Substitutions in a nanobody directed at a Bacillota iron-molybdenum cofactor biosynthesis protein

The target is a dinitrogenase iron-molybdenum cofactor biosynthesis protein from Bacillota, or possibly one domain of it. The site spans strand, helix and loop residues, and the binder is a 122-residue nanobody (VHH). All structures and binding outcomes described here are computed rather than measured.

Target sequence: MRIAVAVDGEIIAAHFGRCEKYLIYDIECSNIISKKVIPNPGHTPGFLPQFLHDMGVNCLIAGGMGIRAQELFSRRGIDVVLGANGPADRAVDNFIKGKLKPGVYENTCSRGEDHDCSHHPGEKKK

Starting nanobody: QVQLQESGGGLVQAGGSLRLSCAKSGRTLNIFVMGWFRQAPGKEREFVAAIMWHVGSTNYADSVKGRFTILRDKGMNTAYLQMNSLEPEDTAVYYCAASRSVTFSESDFAFWGQGTQVTVSS

A model of the two together, with the target as the first chain:
């Protein structure tokens, strides 16, 4: 199977689409057999789910993701783990071992604090 | 919501074998763990086995290690419990369960089947 992790450096990025790169892990028999680096190809939310799907990604690990992006990943059959943080290698090892506890996250409006949707519940970066 | 349907329960003699099936349907996205629990009359429900859906790593209760095997078929959206060397104390209602957390923690199982009876006679 293939897992993508949205990262800045080797640390899980706060938002799946605003990361520097994706780490791509190939896993067989509960072992990491390959690790690749793929630069983030762009910022268009609709492009990333299709791009990862065409690479054969089965699961994405990230800090956060907006509702529209979650729907696009769902339509492509890509499972998502949100609320993850810290080193990507640790998160993947914990995923394999069944020890990856989801963190708390909130959906965002895909923008910074000057676009805080205070009249829309639950929109906040973590 | 995800729906879980067990099948394969029944009556079997001690030392015999049974294979339970649990098909998931409906909203099956982000189901990372499937497992089996059982409840004998007058007892608390107890963990039996679980499998990480994507990677296939497993966890077993000590009482069933070496006798039971949990399996999954991703194409069929189905988990299986192969039960060998059955003993009368294995008599229980067996429940399929599922989790959207990437943990084997028993408290994280949020979705449950209706249960299937397994009866082991001496």
């Amino acid at each position: 199977m293939r897992i993508a992790v949205a990262v800045d450096g080797e640390i899980i990025a706060a938002h799946f689409g605003r990361c520097e790169k994706y780490l791509i892990y190939d896993i067989e028999c509960s072992n990491i057999i390959s690790k690749k680096v793929i630069p983030n190809p762009g910022h268009t939310p609709g492009f990333l789910p299709q791009f990862l799907h065409d690479m054969g990604v089965n699961c994405l690990i990230a800090g956060g993701m907006g509702i529209r992006a979650q729907e696009l990943f769902s339509r492509r059959g890509i499972d998502v783990v949100l609320g993850a943080n810290g080193p990507a290698d640790r998160a993947v090892d914990n995923f394999i071992k069944g020890k990856l506890k989801p963190g708390v996250y909130e959906n965002t409006c895909s923008r910074g604090e000057d676009h805080d949707c205070s009249h829309h519940p639950g929109e906040k970066k973590k | 919501q995800v729906q879980l349907q067990e099948s394969g329960g029944g009556l079997v003699q001690a030392g015999g074998s049974l294979r339970l099936s649990c098909a998931k349907s409906g909203r099956t996205l982000n189901i990372f763990v499937m497992g089996w629990f059982r409840q004998a009359p007058g007892k608390e429900r107890e963990f039996v086995a679980a499998i990480m859906w994507h990677v296939g790593s497993t966890n077993y209760a000590d009482s069933v290690k070496g006798r039971f095997t949990i399996l999954r078929d991703k194409g069929m959206n189905t988990a299986y419990l192969q039960m060998n060397s059955l003993e009368p104390e294995d008599t229980a209602v067996y429940y399929c369960a599922a989790s959207r957390s990437v943990t084997f923690s028993e408290s994280d199982f949020a979705f449950w089947g209706q249960g299937t009876q397994v009866t082991v006679s001496s």

Numbering is sequential along each chain, not by an antibody scheme. In the starting model, the nanobody's CDR1 loop lies against target strand residues D79 to V81, CDR2 meets M1, D79 and the helical F95 and I96, and CDR3 follows the target loop from G98 to K101. Each variant is made from and compared with the working design, the best so far. Substitutions always refer to the binder.

The first variant is V55→Y + V102→M. V55 rests on target F95 and I96, while V102 contacts V81, F95 and L100 and forms main-chain hydrogen bonds with K99 and L100. The pair makes predicted binding far weaker. No reliable pose emerges. Larger side chains may not fit around target F95, but neither substitution can be blamed individually.

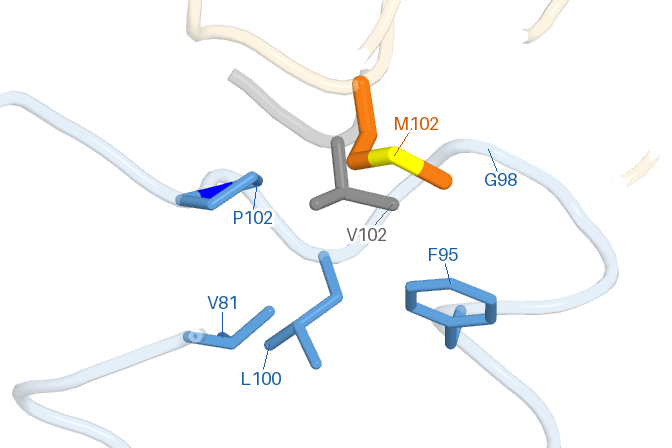
V102→M beside target V81, F95 and L100, with the old side chain in gray, the new one in orange and target residues in blue. Dashes in these pictures mark polar contacts in a single prediction; a bond that most other predictions lack is treated as absent in the text.

In H54→Y + T103→F, the original histidine touches target M1 and F95 and hydrogen-bonds to D79, and the threonine lies against K101. The computed verdict is greatly reduced binding. The variant cannot be placed with confidence, so crowding by either new ring is only a possibility.

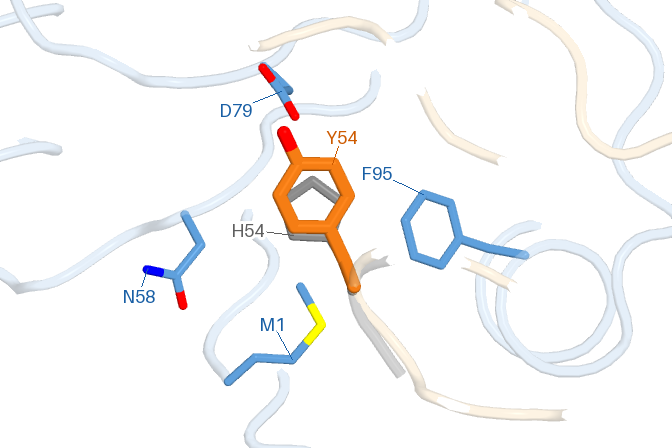
H54→Y overlaid on the earlier pose, with target M1, N58, D79 and F95.

L29→R + V102→E introduces charges where leucine touches target S74 and D79 and valine meets V81, F95 and L100. This variant is predicted to bind far less avidly than the working design. Its geometry is uncertain. Arginine could in principle pair with D79, but burying glutamate among nonpolar side chains is usually costly and may contribute to the loss.

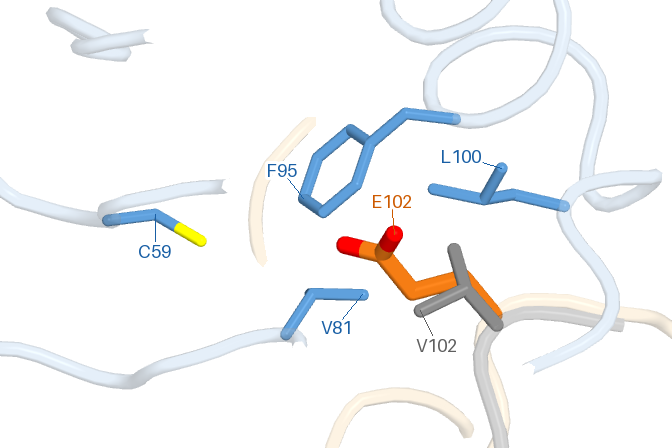
V102→E overlaid on the earlier pose, with target C59, V81, F95 and L100.

V102→Y + T103→Y replaces the valine on that nonpolar patch and the threonine beside target K101. With both tyrosines in place, the modelled binder falls far short of the working design. No dependable complex results, perhaps because the rings keep CDR3 from pairing with the target backbone.

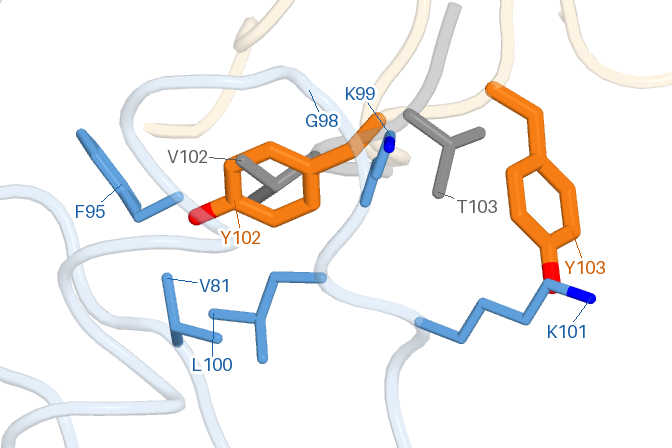
V102→Y + T103→Y overlaid on the earlier pose, with target V81, F95 and G98 to K101.

L29→F alters only the CDR1 leucine that lies on target S74 and D79. This binder is predicted to hold the target much more tightly, and it becomes the working design. F29 merely grazes those residues, while binder V55 gains contacts with target M1 and I27. The ring's own contacts do not explain the gain; it may instead change how the loops settle on the target.

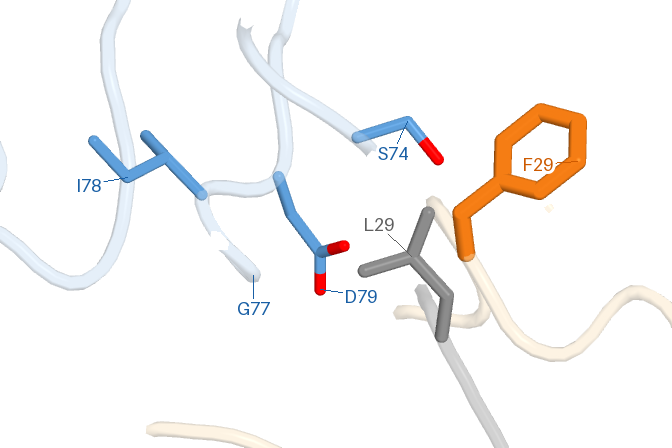
L29→F with target S74, G77, I78 and D79.

H54→L removes the CDR2 imidazole that contacts target M1, D79 and F95. The predicted effect on binding is about neutral, and H54 is retained. Leucine keeps M1 and F95 and adds C59, but loses D79 and its hydrogen bond. Nonpolar packing plausibly compensates for the lost polar interaction.

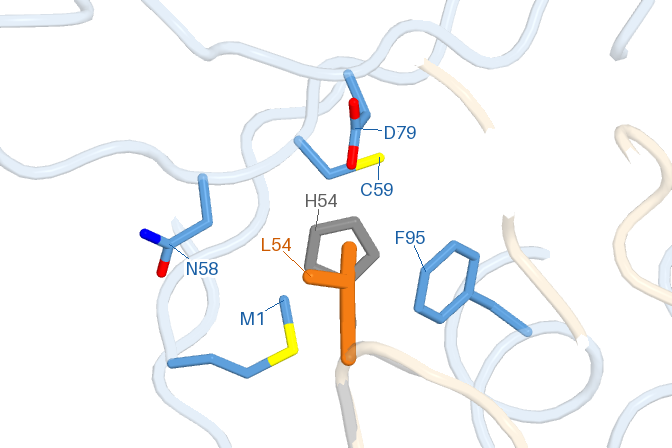
H54→L with target M1, N58, C59, D79 and F95.

N30→Y changes a CDR1 asparagine that hydrogen-bonds through its main chain to target D79 and also bonds to the backbone of V80. The substitution makes computed binding far weaker. The model finds no convincing pose, and tyrosine is probably too large to reproduce this close approach to the strand.

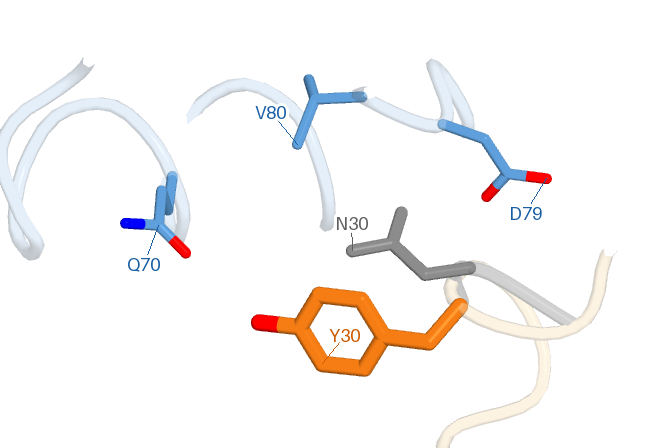
N30→Y overlaid on the earlier pose, with target Q70, D79 and V80.

T103→Y, now made alone, replaces the CDR3 threonine against target K101. The verdict is sharply reduced predicted binding. There is no trustworthy pose to inspect, but the loss requires no change at binder position 102, suggesting that position 103 itself accommodates a large ring poorly.

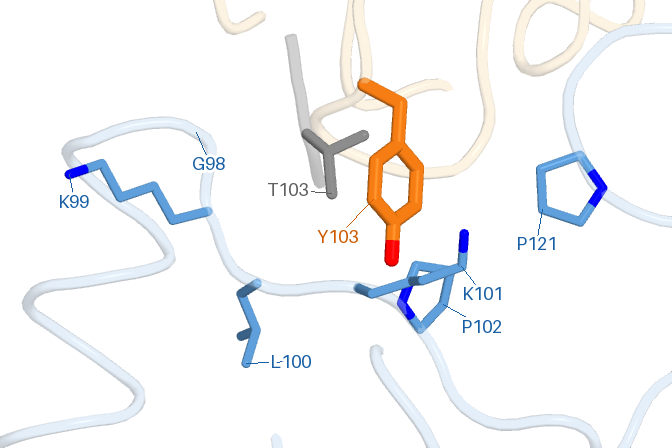
T103→Y overlaid on the earlier pose, with target G98 to P102.

H54→Y is also made alone, at the histidine between target M1, D79 and F95. The variant is expected to bind far less avidly than the working design. Tyrosine preserves these contacts, including the D79 hydrogen bond, but neighbouring binder V55 loses target M1 and I27. Since leucine is tolerated here, the likely difficulty is the longer side chain displacing CDR2.

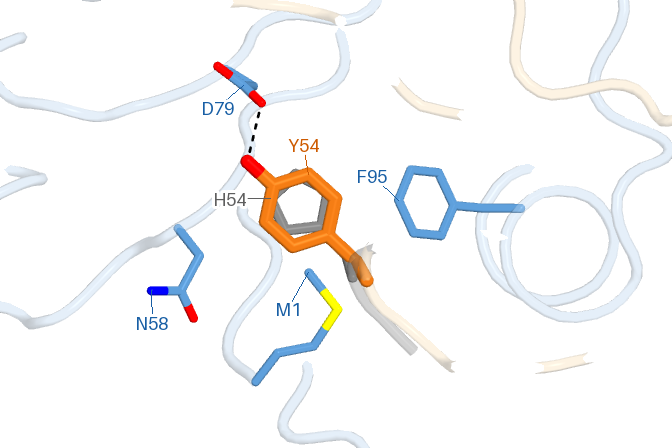
H54→Y with target M1, N58, D79 and F95.

S57→T adds a methyl group to the CDR2 serine that hydrogen-bonds to the backbone of target I96. With threonine in place, the binder is predicted to outbind the working design, and the substitution is carried forward. T57 keeps that bond and adds one to target S30. Its branched side chain may hold the hydroxyl in a more useful orientation.

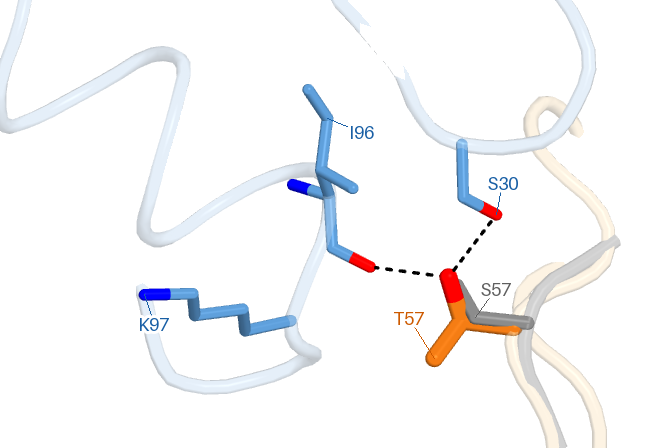
S57→T with target S30, I96 and K97.

N30→V puts a small hydrophobic residue in place of the asparagine bonded to target D79 and V80. The modelled binder holds the target much more loosely. Its placement is unresolved. Valine has no side-chain group to bond with the V80 backbone, and its branching may also disturb the loop, so bulk alone seems not to explain this position's sensitivity.

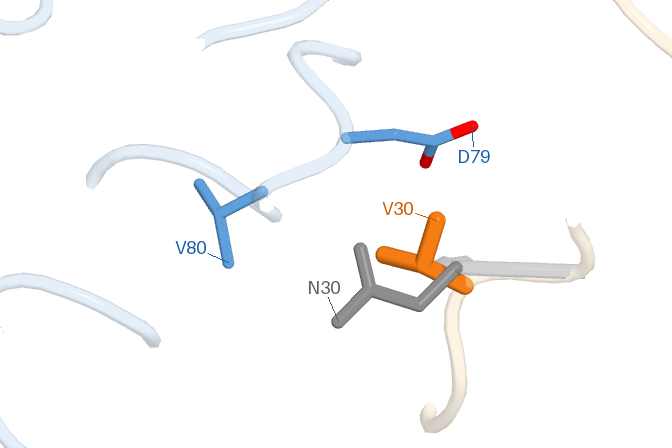
N30→V overlaid on the earlier pose, with target D79 and V80.

V33→I + V102→T changes a CDR1 valine with no persistent target contact and the CDR3 valine on target V81, F95 and L100. The effect on predicted binding is positive, and both substitutions enter the working design. I33 likewise makes no steady contact. T102 still touches V81 and F95, with a hydrogen bond to the L100 backbone replacing the earlier main-chain pairing. Binder T103 also gains a bond to that backbone, and binder M52 reaches target F95. Threonine plausibly offers valine's shape with a useful hydroxyl, although an indirect contribution from I33 cannot be excluded.

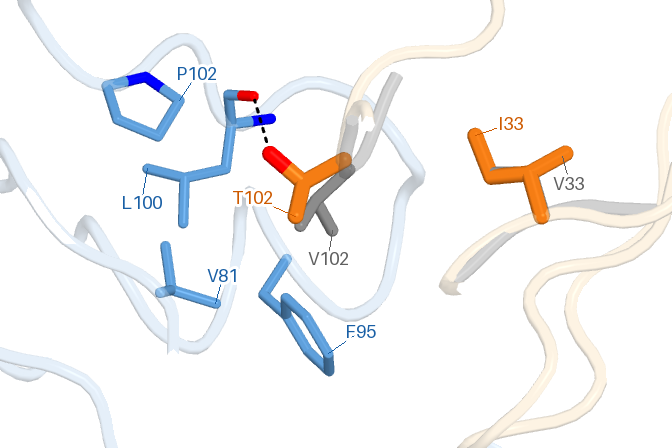
V33→I + V102→T with target V81, F95, L100 and P102.

In F29→Y + N30→S, the outgoing phenylalanine rests on target S74, and the asparagine bonds to D79 and V80 while also packing against V80. The pair makes predicted binding weaker. Y29 keeps its S74 contact and the serine preserves the hydrogen bonds, but it packs against D79 instead of V80, and binder H54 loses its contact with target N58. The shorter serine may fit less well, though the tyrosine hydroxyl could equally be responsible.

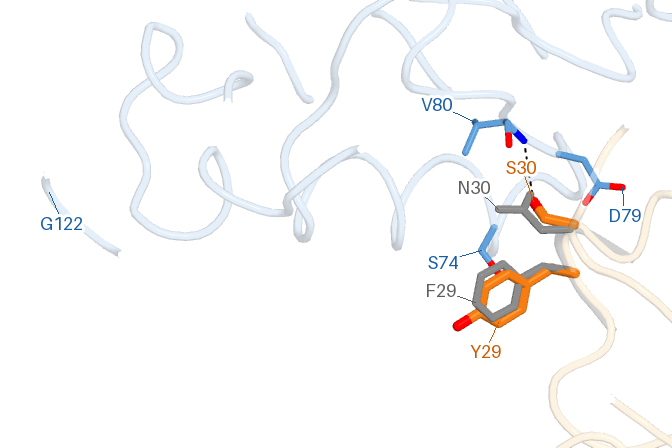
F29→Y + N30→S with target S74, D79 and V80.

N30→I replaces the same asparagine on target D79 and V80 with a nonpolar residue of similar size. The computed verdict is greatly reduced binding. As with tyrosine and valine, no credible pose is found, consistent with a need for a compact hydrogen-bonding side chain.

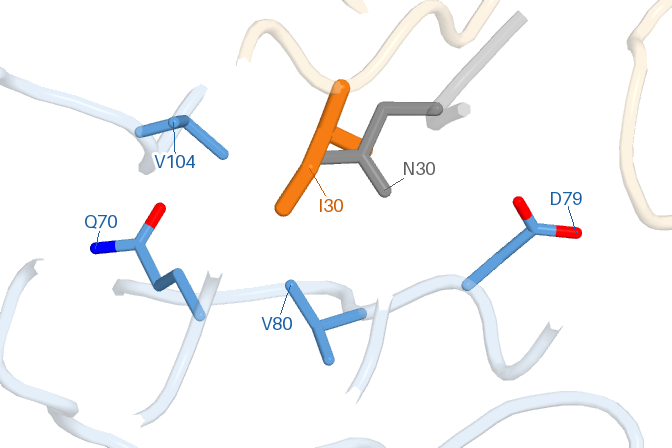
N30→I with target Q70, D79 and V80.

F32→W enlarges the CDR1 ring that sits on target D79, V81 and F95. The variant is predicted to bind less avidly than the working design. Tryptophan additionally reaches target C59 and V80, but binder N30 loses its packing against V80, and binder H54 exchanges packing on N58 and D79 for C59. The larger ring appears to gain contacts at its neighbours' expense.

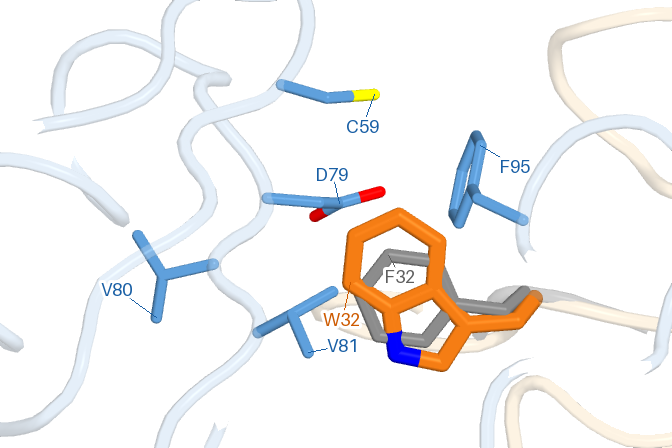
F32→W with target C59, D79, V80, V81 and F95.

The best design overall carries L29→F + V33→I + S57→T + V102→T. It has a confidently modelled interface and is predicted to bind far better than the starting nanobody.

Final sequence: QVQLQESGGGLVQAGGSLRLSCAKSGRTFNIFIMGWFRQAPGKEREFVAAIMWHVGTTNYADSVKGRFTILRDKGMNTAYLQMNSLEPEDTAVYYCAASRSTTFSESDFAFWGQGTQVTVSS

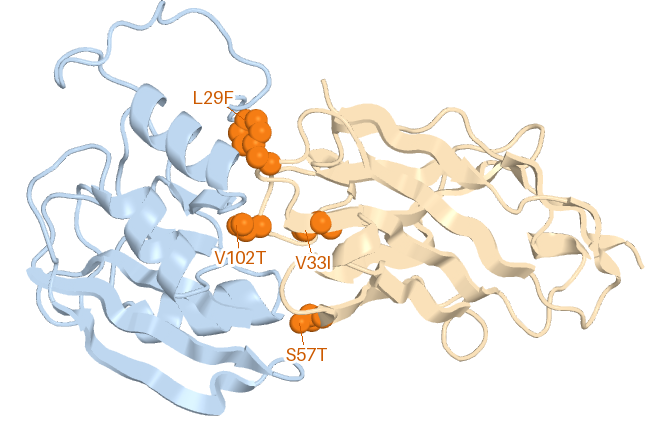
The final complex, with the target in pale blue, the binder in pale orange and side chains that differ from the start as orange spheres.

The predictions favor a binder that covers the nonpolar surface around target V81 and F95 and hydrogen-bonds to the nearby backbone at V80, I96, G98 and L100. In CDR1, they favor phenylalanine over leucine at position 29, the compact polar asparagine at 30, and phenylalanine over tryptophan at 32. In CDR2, position 54 accepts histidine or leucine, M52 and V55 supply nonpolar packing, and threonine at 57 bridges target S30 and I96. In CDR3, small hydroxyl-bearing residues suit positions 102 and 103, with T102 supported only in combination with I33, while F104 pairs with the backbone of target G98.

The predictions disfavor hydrophobic or aromatic residues at binder position 30 and tyrosine at 54 or 103. Large or charged residues at 102 also look unfavorable, although that evidence comes only from paired substitutions. Across this site, the models favor modest changes that preserve the packing of neighbouring residues.